The target is a BFN domain-containing protein from Planctomycetia.

Target sequence: MTHDLLCSVVDALGGELDSVLISEVQGHTYFARLRVKVDGQIIEVDSRPSDAIAVAVTCEPPLPIYIEEEVLIEAVEN

Starting minibinder sequence: PIPLLDVLLLLINILAEEFGNEEIVERAIEHMEDVLKEYGYDDFDELDIDGDDEAFQEILQKVAKEFLEIYEENR

In silico complex, binder last:
């Protein structure tokens, strides 16, 4: 519901949701960015992973979900 | 090693931790396994899918969606 509204707002502003990136881990806390394409440029918006992932899977079509290699390495090793 | 399984498990763990509901992790893993079987991956060890492959993202997106549905049911 809330995530559908976000998609609608981005679209109304002339933007397009592009992708989600799980960008960093600090301690046990993960950080994400929602990537929005506006006028040929990528704008990144900080987000909780849960919110970003929910947006990604609610969209039509769903957004790609990317994870920084550094984050993957840290998660596997710990 | 190819990170698909690691990525899927990380996704499940991130969401479970943020929602504070580790009880549903086992159900989420079962659904993850069912999704992998739908895409023809019967043996989960040493999965070898290019991270840029469209199937990789489809699997990841579906697993994430099913986790969120399970969470909503068990809230």

Every structure and binding outcome here is computed rather than measured.

## Candidate 1

The binder's Gln61, in helix 3, touches target Pro62 and hydrogen-bonds to the backbone of target Leu63. Is the binder worse after Gln61Arg?

Prediction: No, it binds about the same, so the starting sequence remains our working design. Arginine keeps both interactions and also reaches target Val57 and Ile65, without evident benefit.

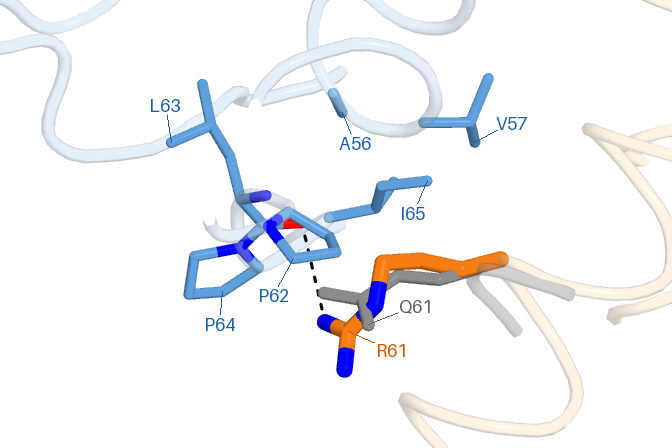
Gln61Arg near target Val57, Pro62 and Leu63, with the old side chain gray, the new one orange and target residues blue. Here and below, any dashes link polar atoms that lie close in one sampled model; the text follows the consensus of the predictions, so the two can differ.

## Candidate 2

The binder's Asp45 sits in a loop, with no lasting target contact. What does Asp45Glu do to recognition?

Prediction: Recognition looks essentially the same, and the swap is dropped. Glutamate keeps the negative charge and also stays off the target, so the interface probably sees little change.

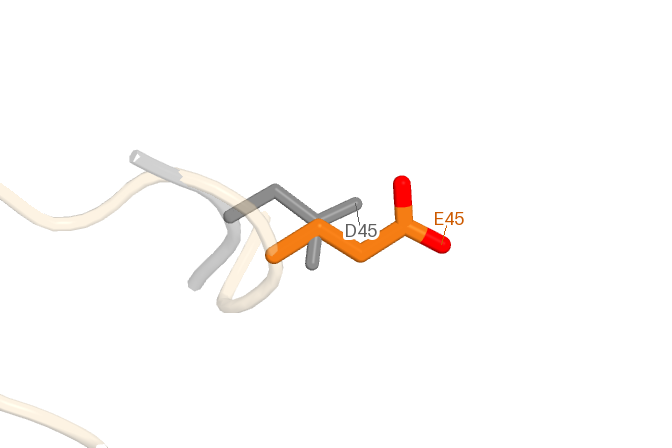
Asp45Glu, with no target residue near enough to draw.

## Candidate 3

In binder helix 1, Leu11 touches target Ile53, while Glu18 meets target Pro49 and hydrogen-bonds to Ser50. Binder Gln61 bonds to target Leu63. Do Leu11Met, Glu18Lys and Gln61Leu together keep, gain or lose binding?

Prediction: They likely lose a great deal, and are discarded. No reliable bound arrangement emerges. Reversing a charge and removing glutamine's hydrogen-bonding group are plausible causes, but we cannot separate the three swaps.

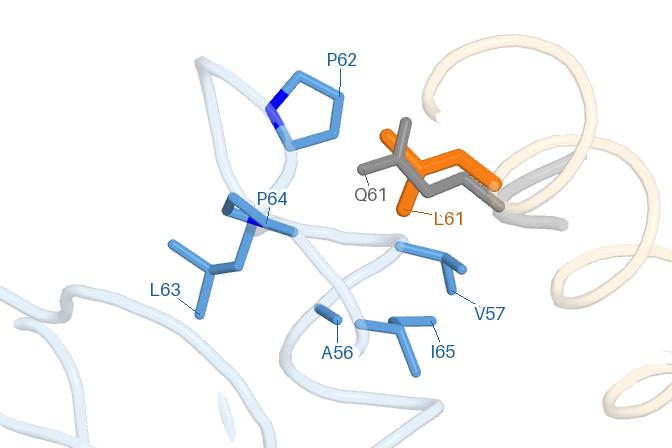
Gln61Leu near target Val57, Pro62 and Leu63.

## Candidate 4

Return to binder Gln61, which lies against target Pro62 and bonds to Leu63. Does Gln61Val alone make a worse binder than the working design?

Prediction: Yes, it binds worse, so glutamine stays. Valine touches target Val57 and Pro62, but its side chain cannot hydrogen-bond, which probably explains the loss.

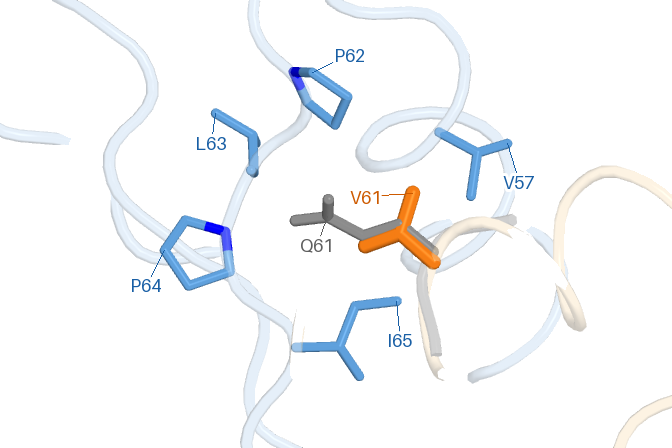
Gln61Val beside target Val57, Pro62 and Leu63.

## Candidate 5

Binder Asp6, in helix 1, rests against target Val76. Binder Ala64, in helix 3, only grazes target Ile53, Val57 and Ile65. How do Asp6Asn and Ala64Ile affect recognition?

Prediction: Recognition improves, and both swaps enter the working design. Asparagine hardly reaches target Val76, while isoleucine settles against Val57. Binder Leu11 shifts from target Ile53 to Ile67. A larger nonpolar side chain may fill space that alanine leaves open, although either swap could be responsible.

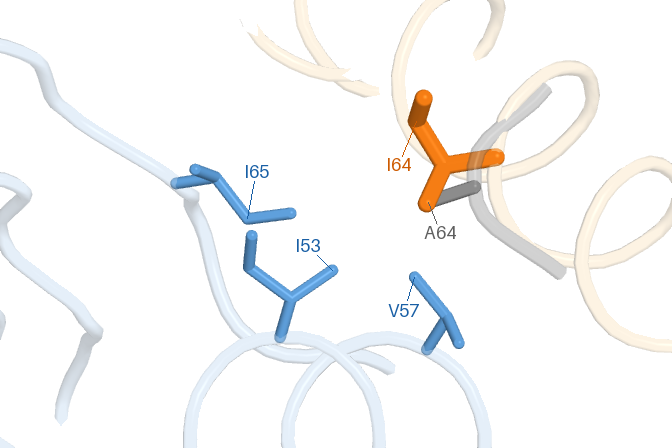
Ala64Ile among target Ile53, Val57 and Ile65.

## Candidate 6

Binder Leu10, in helix 1, contacts target Tyr30, Ile67, Leu72 and Ala75. Would you expect Leu10Ala to keep, gain or lose binding?

Prediction: It is likely to gain, and is carried forward. Alanine retains only target Leu72, and binder Leu11 leaves target Ile67. However, target Ala75 gains a backbone hydrogen bond from binder Asn13 and contact with binder Ile14. The smaller side chain may let its neighbours sit closer to the target.

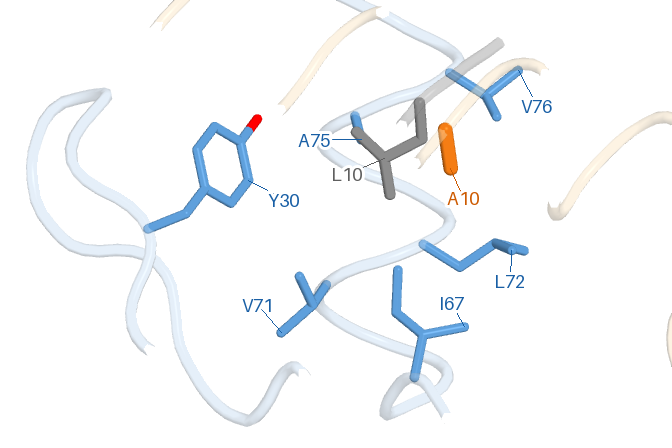
Leu10Ala facing target Tyr30, Ile67, Leu72 and Ala75.

## Candidate 7

In helix 1, binder Leu15 touches target Ser50 and Ile53. Binder Glu18 now forms a salt bridge with target Arg48 as well as hydrogen bonds to Ser50. Is the binder worse after Leu15Glu and Glu18Gln?

Prediction: Yes, far worse, and neither is kept. The binder cannot be placed on the target with confidence. Putting a charge beside nonpolar target Ile53 could be costly, as could removing the charge that pairs with Arg48.

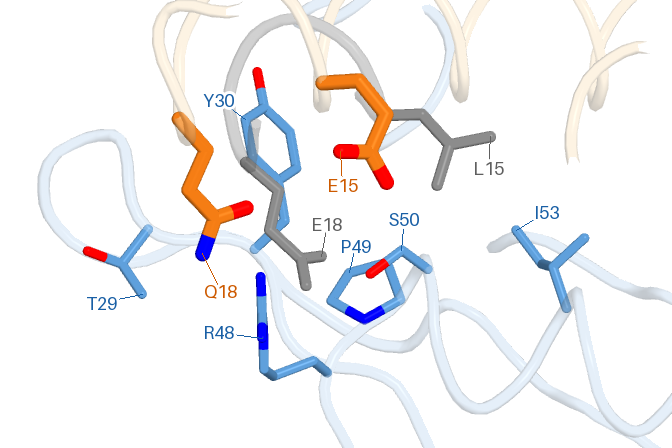
Leu15Glu and Glu18Gln near target Arg48, Ser50 and Ile53.

## Candidate 8

Binder Gly51 lies in a loop and makes no regular contact with the target. What effect does Gly51Ala have on recognition?

Prediction: Essentially none, so glycine remains. Alanine stays clear of the target too, and the loop apparently tolerates an added methyl group.

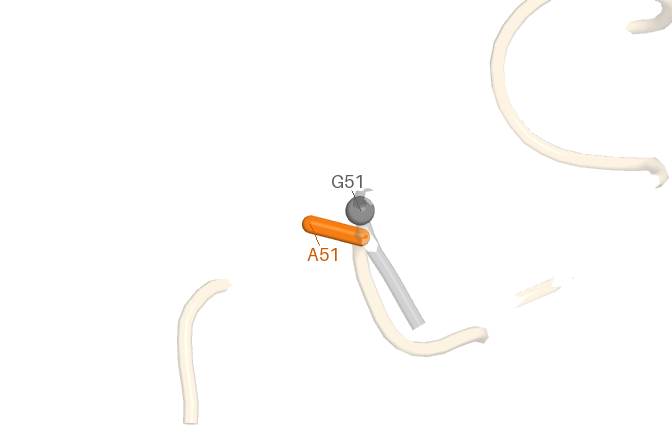
Gly51Ala, with no target residue close enough to show.

## Candidate 9

Binder Ile14, in helix 1, nestles against target Tyr30, Pro49 and Ala75, while binder Gln61 still bonds to target Leu63. Does a variant with Ile14Val and Gln61Val keep, gain or lose binding?

Prediction: It likely loses heavily, and is set aside. The shorter Val14 misses target Ala75, Val61 lacks the hydrogen bond, and binder Gln57 loses its hold on target Pro64 and Ile65. Gln61Val is unfavorable alone in the starting design, and trimming position 14 may compound the damage.

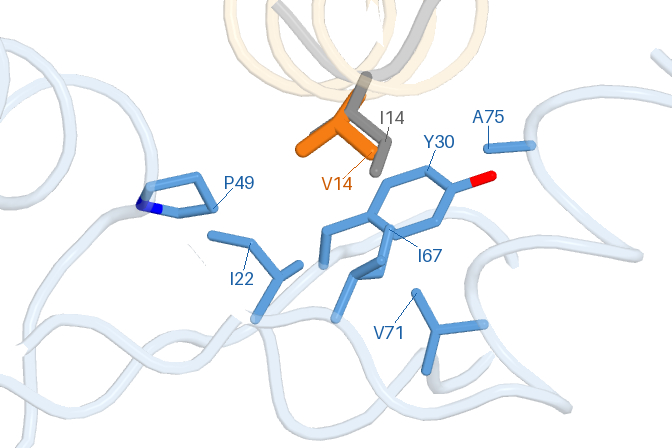
Ile14Val beside target Tyr30, Pro49 and Ala75.

## Candidate 10

Binder Asn13, in helix 1, hydrogen-bonds to the backbone of target Ala75. Binder Phe67, in helix 3, has no stable target contact. Do Asn13Arg and Phe67Ile make a worse binder?

Prediction: No, it binds better, and both join the working design. Arginine gives up the bond and merely brushes target Ala75, Val76 and Asn78, while the new isoleucine stays off the target. Binder Leu60, Ile64 and Leu68 gain contact with target Ile65, Ile53 and Ser50, respectively, though other contacts lapse. Helix 3 may be seated better, but neither swap's own contacts explain the gain.

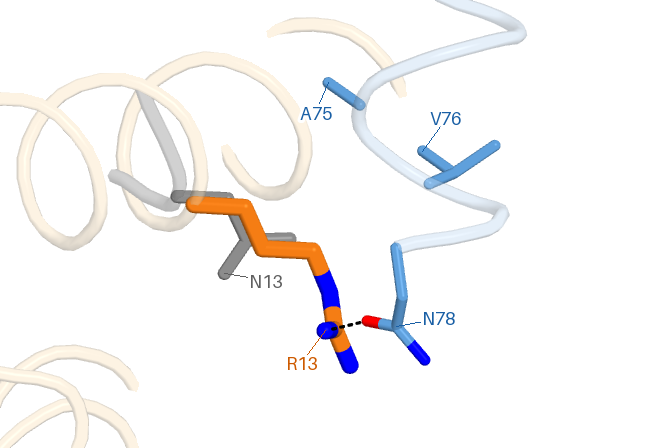
Asn13Arg near target Ala75, Val76 and Asn78.

## Candidate 11

Binder Val7, in helix 1, leans on target Ile67. How does recognition respond to Val7Thr?

Prediction: It looks about the same, and the working design is unchanged. Threonine, similar in shape but more polar, only skims target Ile67 and Leu72. Binder Ile2 now meets target Glu69, and binder Arg13 bonds to the backbone of target Asn78, perhaps compensating.

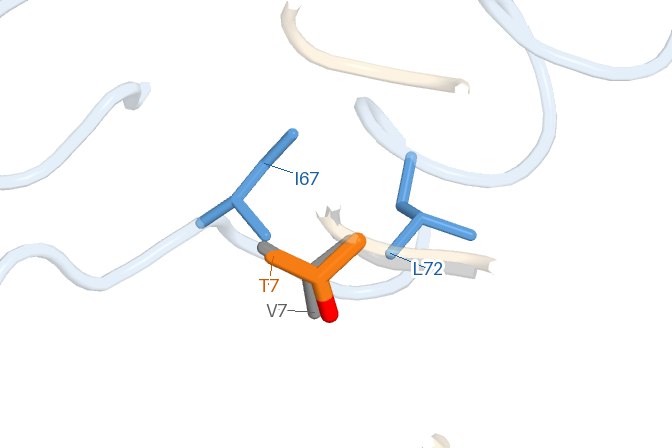
Val7Thr beside target Ile67 and Leu72.

## Candidate 12

Along binder helix 1, Asn6 grazes target Leu72 and Val76, Val7 touches target Ile67, and Phe19 rests on target Ser50. Should Asn6Leu, Val7Leu and Phe19Asn keep, gain or lose binding?

Prediction: They likely lose binding, and are dropped. Leu6 makes fuller contact with target Leu72 and Val76, but Leu7 scarcely engages and Asn19 loses touch. Binder Gln57 also loses its hydrogen bond to target Ile65. These losses may outweigh the added packing, though no single swap can be blamed.

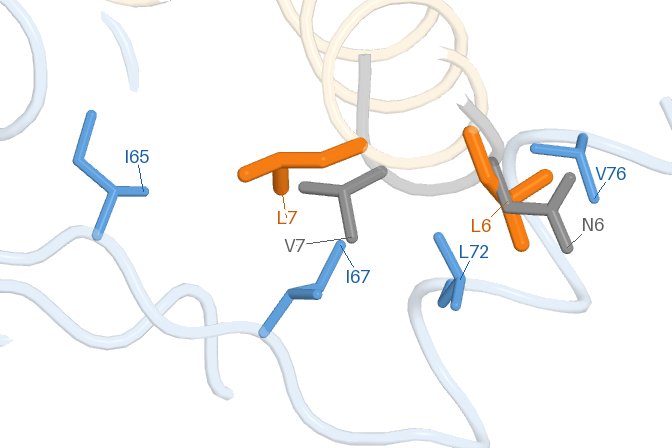
Asn6Leu and Val7Leu near target Ile65, Ile67, Leu72 and Val76.

## Candidate 13

Binder Gln61 bonds to target Leu63, and binder Ile64 sits against target Ile53. Is the binder worse after Gln61Arg and Ile64Ala?

Prediction: Yes, it binds worse, so neither is adopted. Arginine keeps the bond and spreads over target Val57, Pro62, Leu63 and Ile65, while alanine hardly reaches Ile53. Lost nonpolar bulk is a reasonable explanation, but arginine may contribute too.

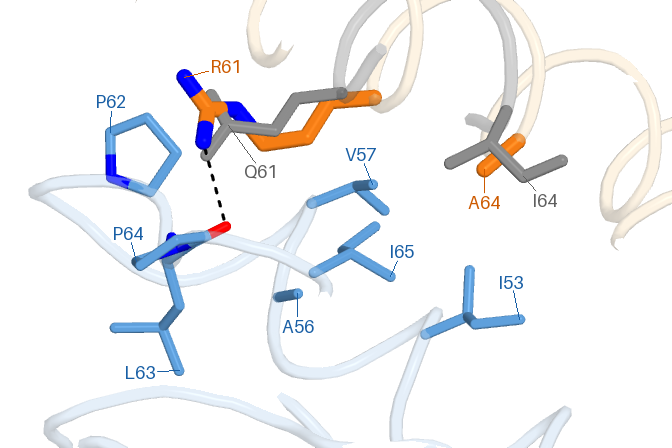
Gln61Arg and Ile64Ala near target Ile53, Val57, Leu63 and Ile65.

## Candidate 14

Binder Val7 touches target Ile67, and binder Gln61 engages target Pro62 and Leu63. What happens to recognition when Val7Thr and Gln61Arg come together?

Prediction: Recognition suffers, and the pair is rejected. Threonine makes only light contact, while arginine again keeps the bond and broadens its reach. Binder Glu17 loses target His28, and binder Leu68 loses target Ile53. Since Val7Thr alone is neutral in this same design, adding arginine appears to be the trouble, perhaps by disturbing the fit elsewhere.

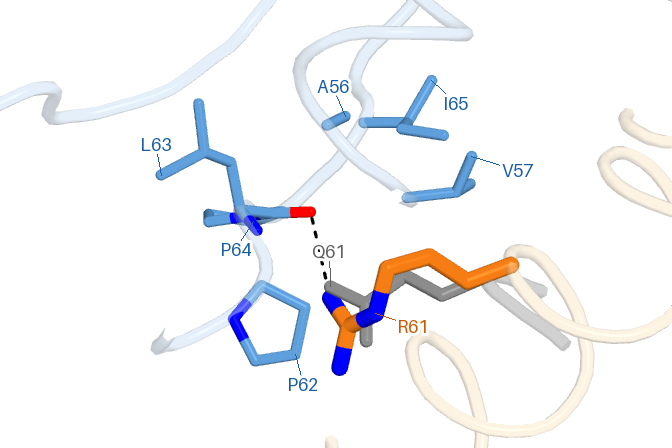
Gln61Arg among target Val57, Pro62, Leu63 and Ile65.

## Candidate 15

Binder Val7 contacts target Ile67, whereas Lys62 and Glu73, in binder helix 3, have no persistent target partners. Do Val7Thr, Lys62Arg and Glu73Ala keep, gain or lose binding?

Prediction: They likely gain, and all three are carried forward. As before, threonine skims target Ile67 and Leu72, and binder Ile2 picks up target Glu69. Because Val7Thr alone is neutral, one or both helix 3 swaps probably matter. Neither engages the target, so the contacts leave this gain unexplained.

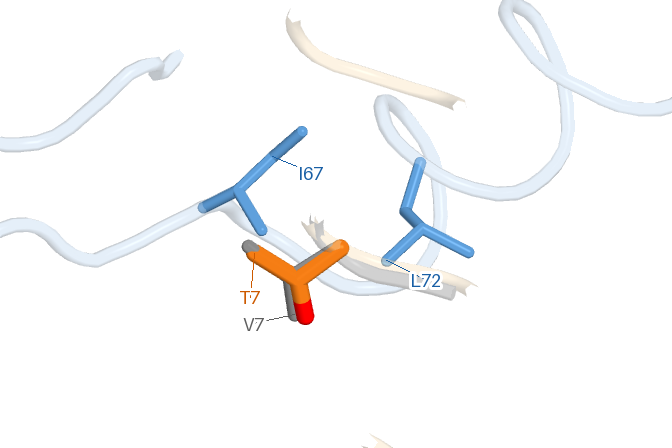
Val7Thr next to target Ile67 and Leu72.

## Candidate 16

Val25 and Asp34, in binder helix 2, make no sustained target contact, while binder Gln61 engages target Pro62 and Leu63. Do Val25Ala, Asp34Glu and Gln61Arg leave the binder worse than the working design?

Prediction: Yes, much worse, and none is kept. The helix 2 positions remain off the target, arginine keeps the bond with its wider contacts, and binder Ile2 loses target Glu69. That hardly explains so large a drop, and the binder's own fold may be affected.

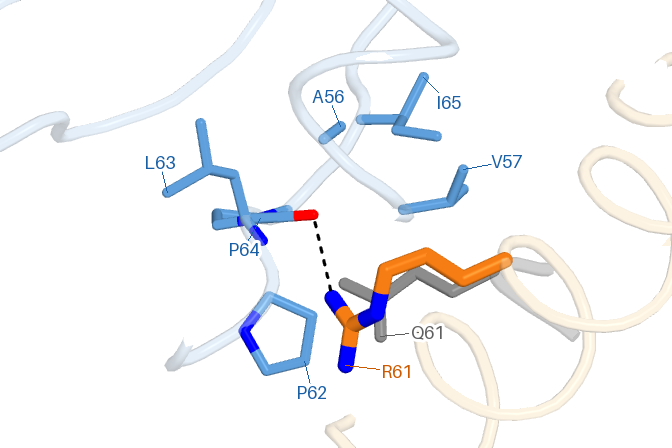
Gln61Arg alongside target Val57, Pro62, Leu63 and Ile65.

## What the predictions favor

Candidate 15 is the best design overall, predicted to bind far better than the start. It carries Asp6Asn, Val7Thr, Leu10Ala, Asn13Arg, Lys62Arg, Ala64Ile, Phe67Ile and Glu73Ala.

Final sequence: PIPLLNTLLALIRILAEEFGNEEIVERAIEHMEDVLKEYGYDDFDELDIDGDDEAFQEILQRVIKEILEIYEANR

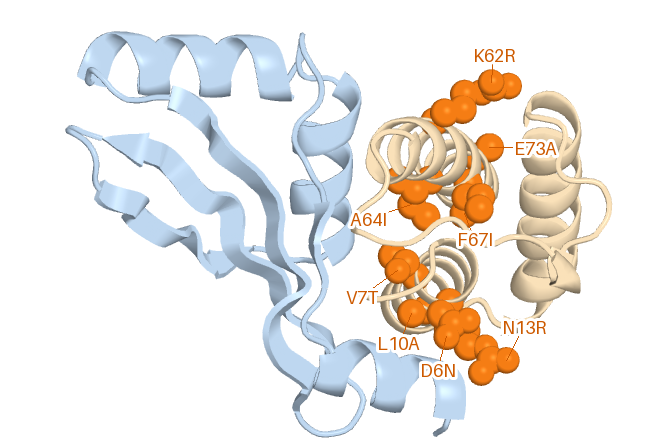
The final complex, with the target pale blue, the binder pale orange and side chains that differ from the start as orange spheres.

So what does this target want? The predictions favor a largely nonpolar face built from binder helices 1 and 3. Ile14 meets target Tyr30, Pro49 and Ala75; Leu15, Ile64 and Leu68 gather around target Ile53; Phe19 covers target Ser50; and Leu60 meets target Ile65. At binder position 10, small alanine is preferred to leucine.

They also favor polar anchors around that face. Binder Glu18 supplies an acidic group for target Arg48 and Ser50, while binder Gln57 and Gln61 hydrogen-bond to the target backbone at Ile65 and Leu63.

At binder position 61, the predictions argue against valine, which loses the bond, and arginine, which touches more of the target yet is neutral at best. Shrinking binder Ile14 or Ile64, making Leu15 or Phe19 polar, and removing Glu18's negative charge also look unfavorable, although those warnings rest on combined swaps.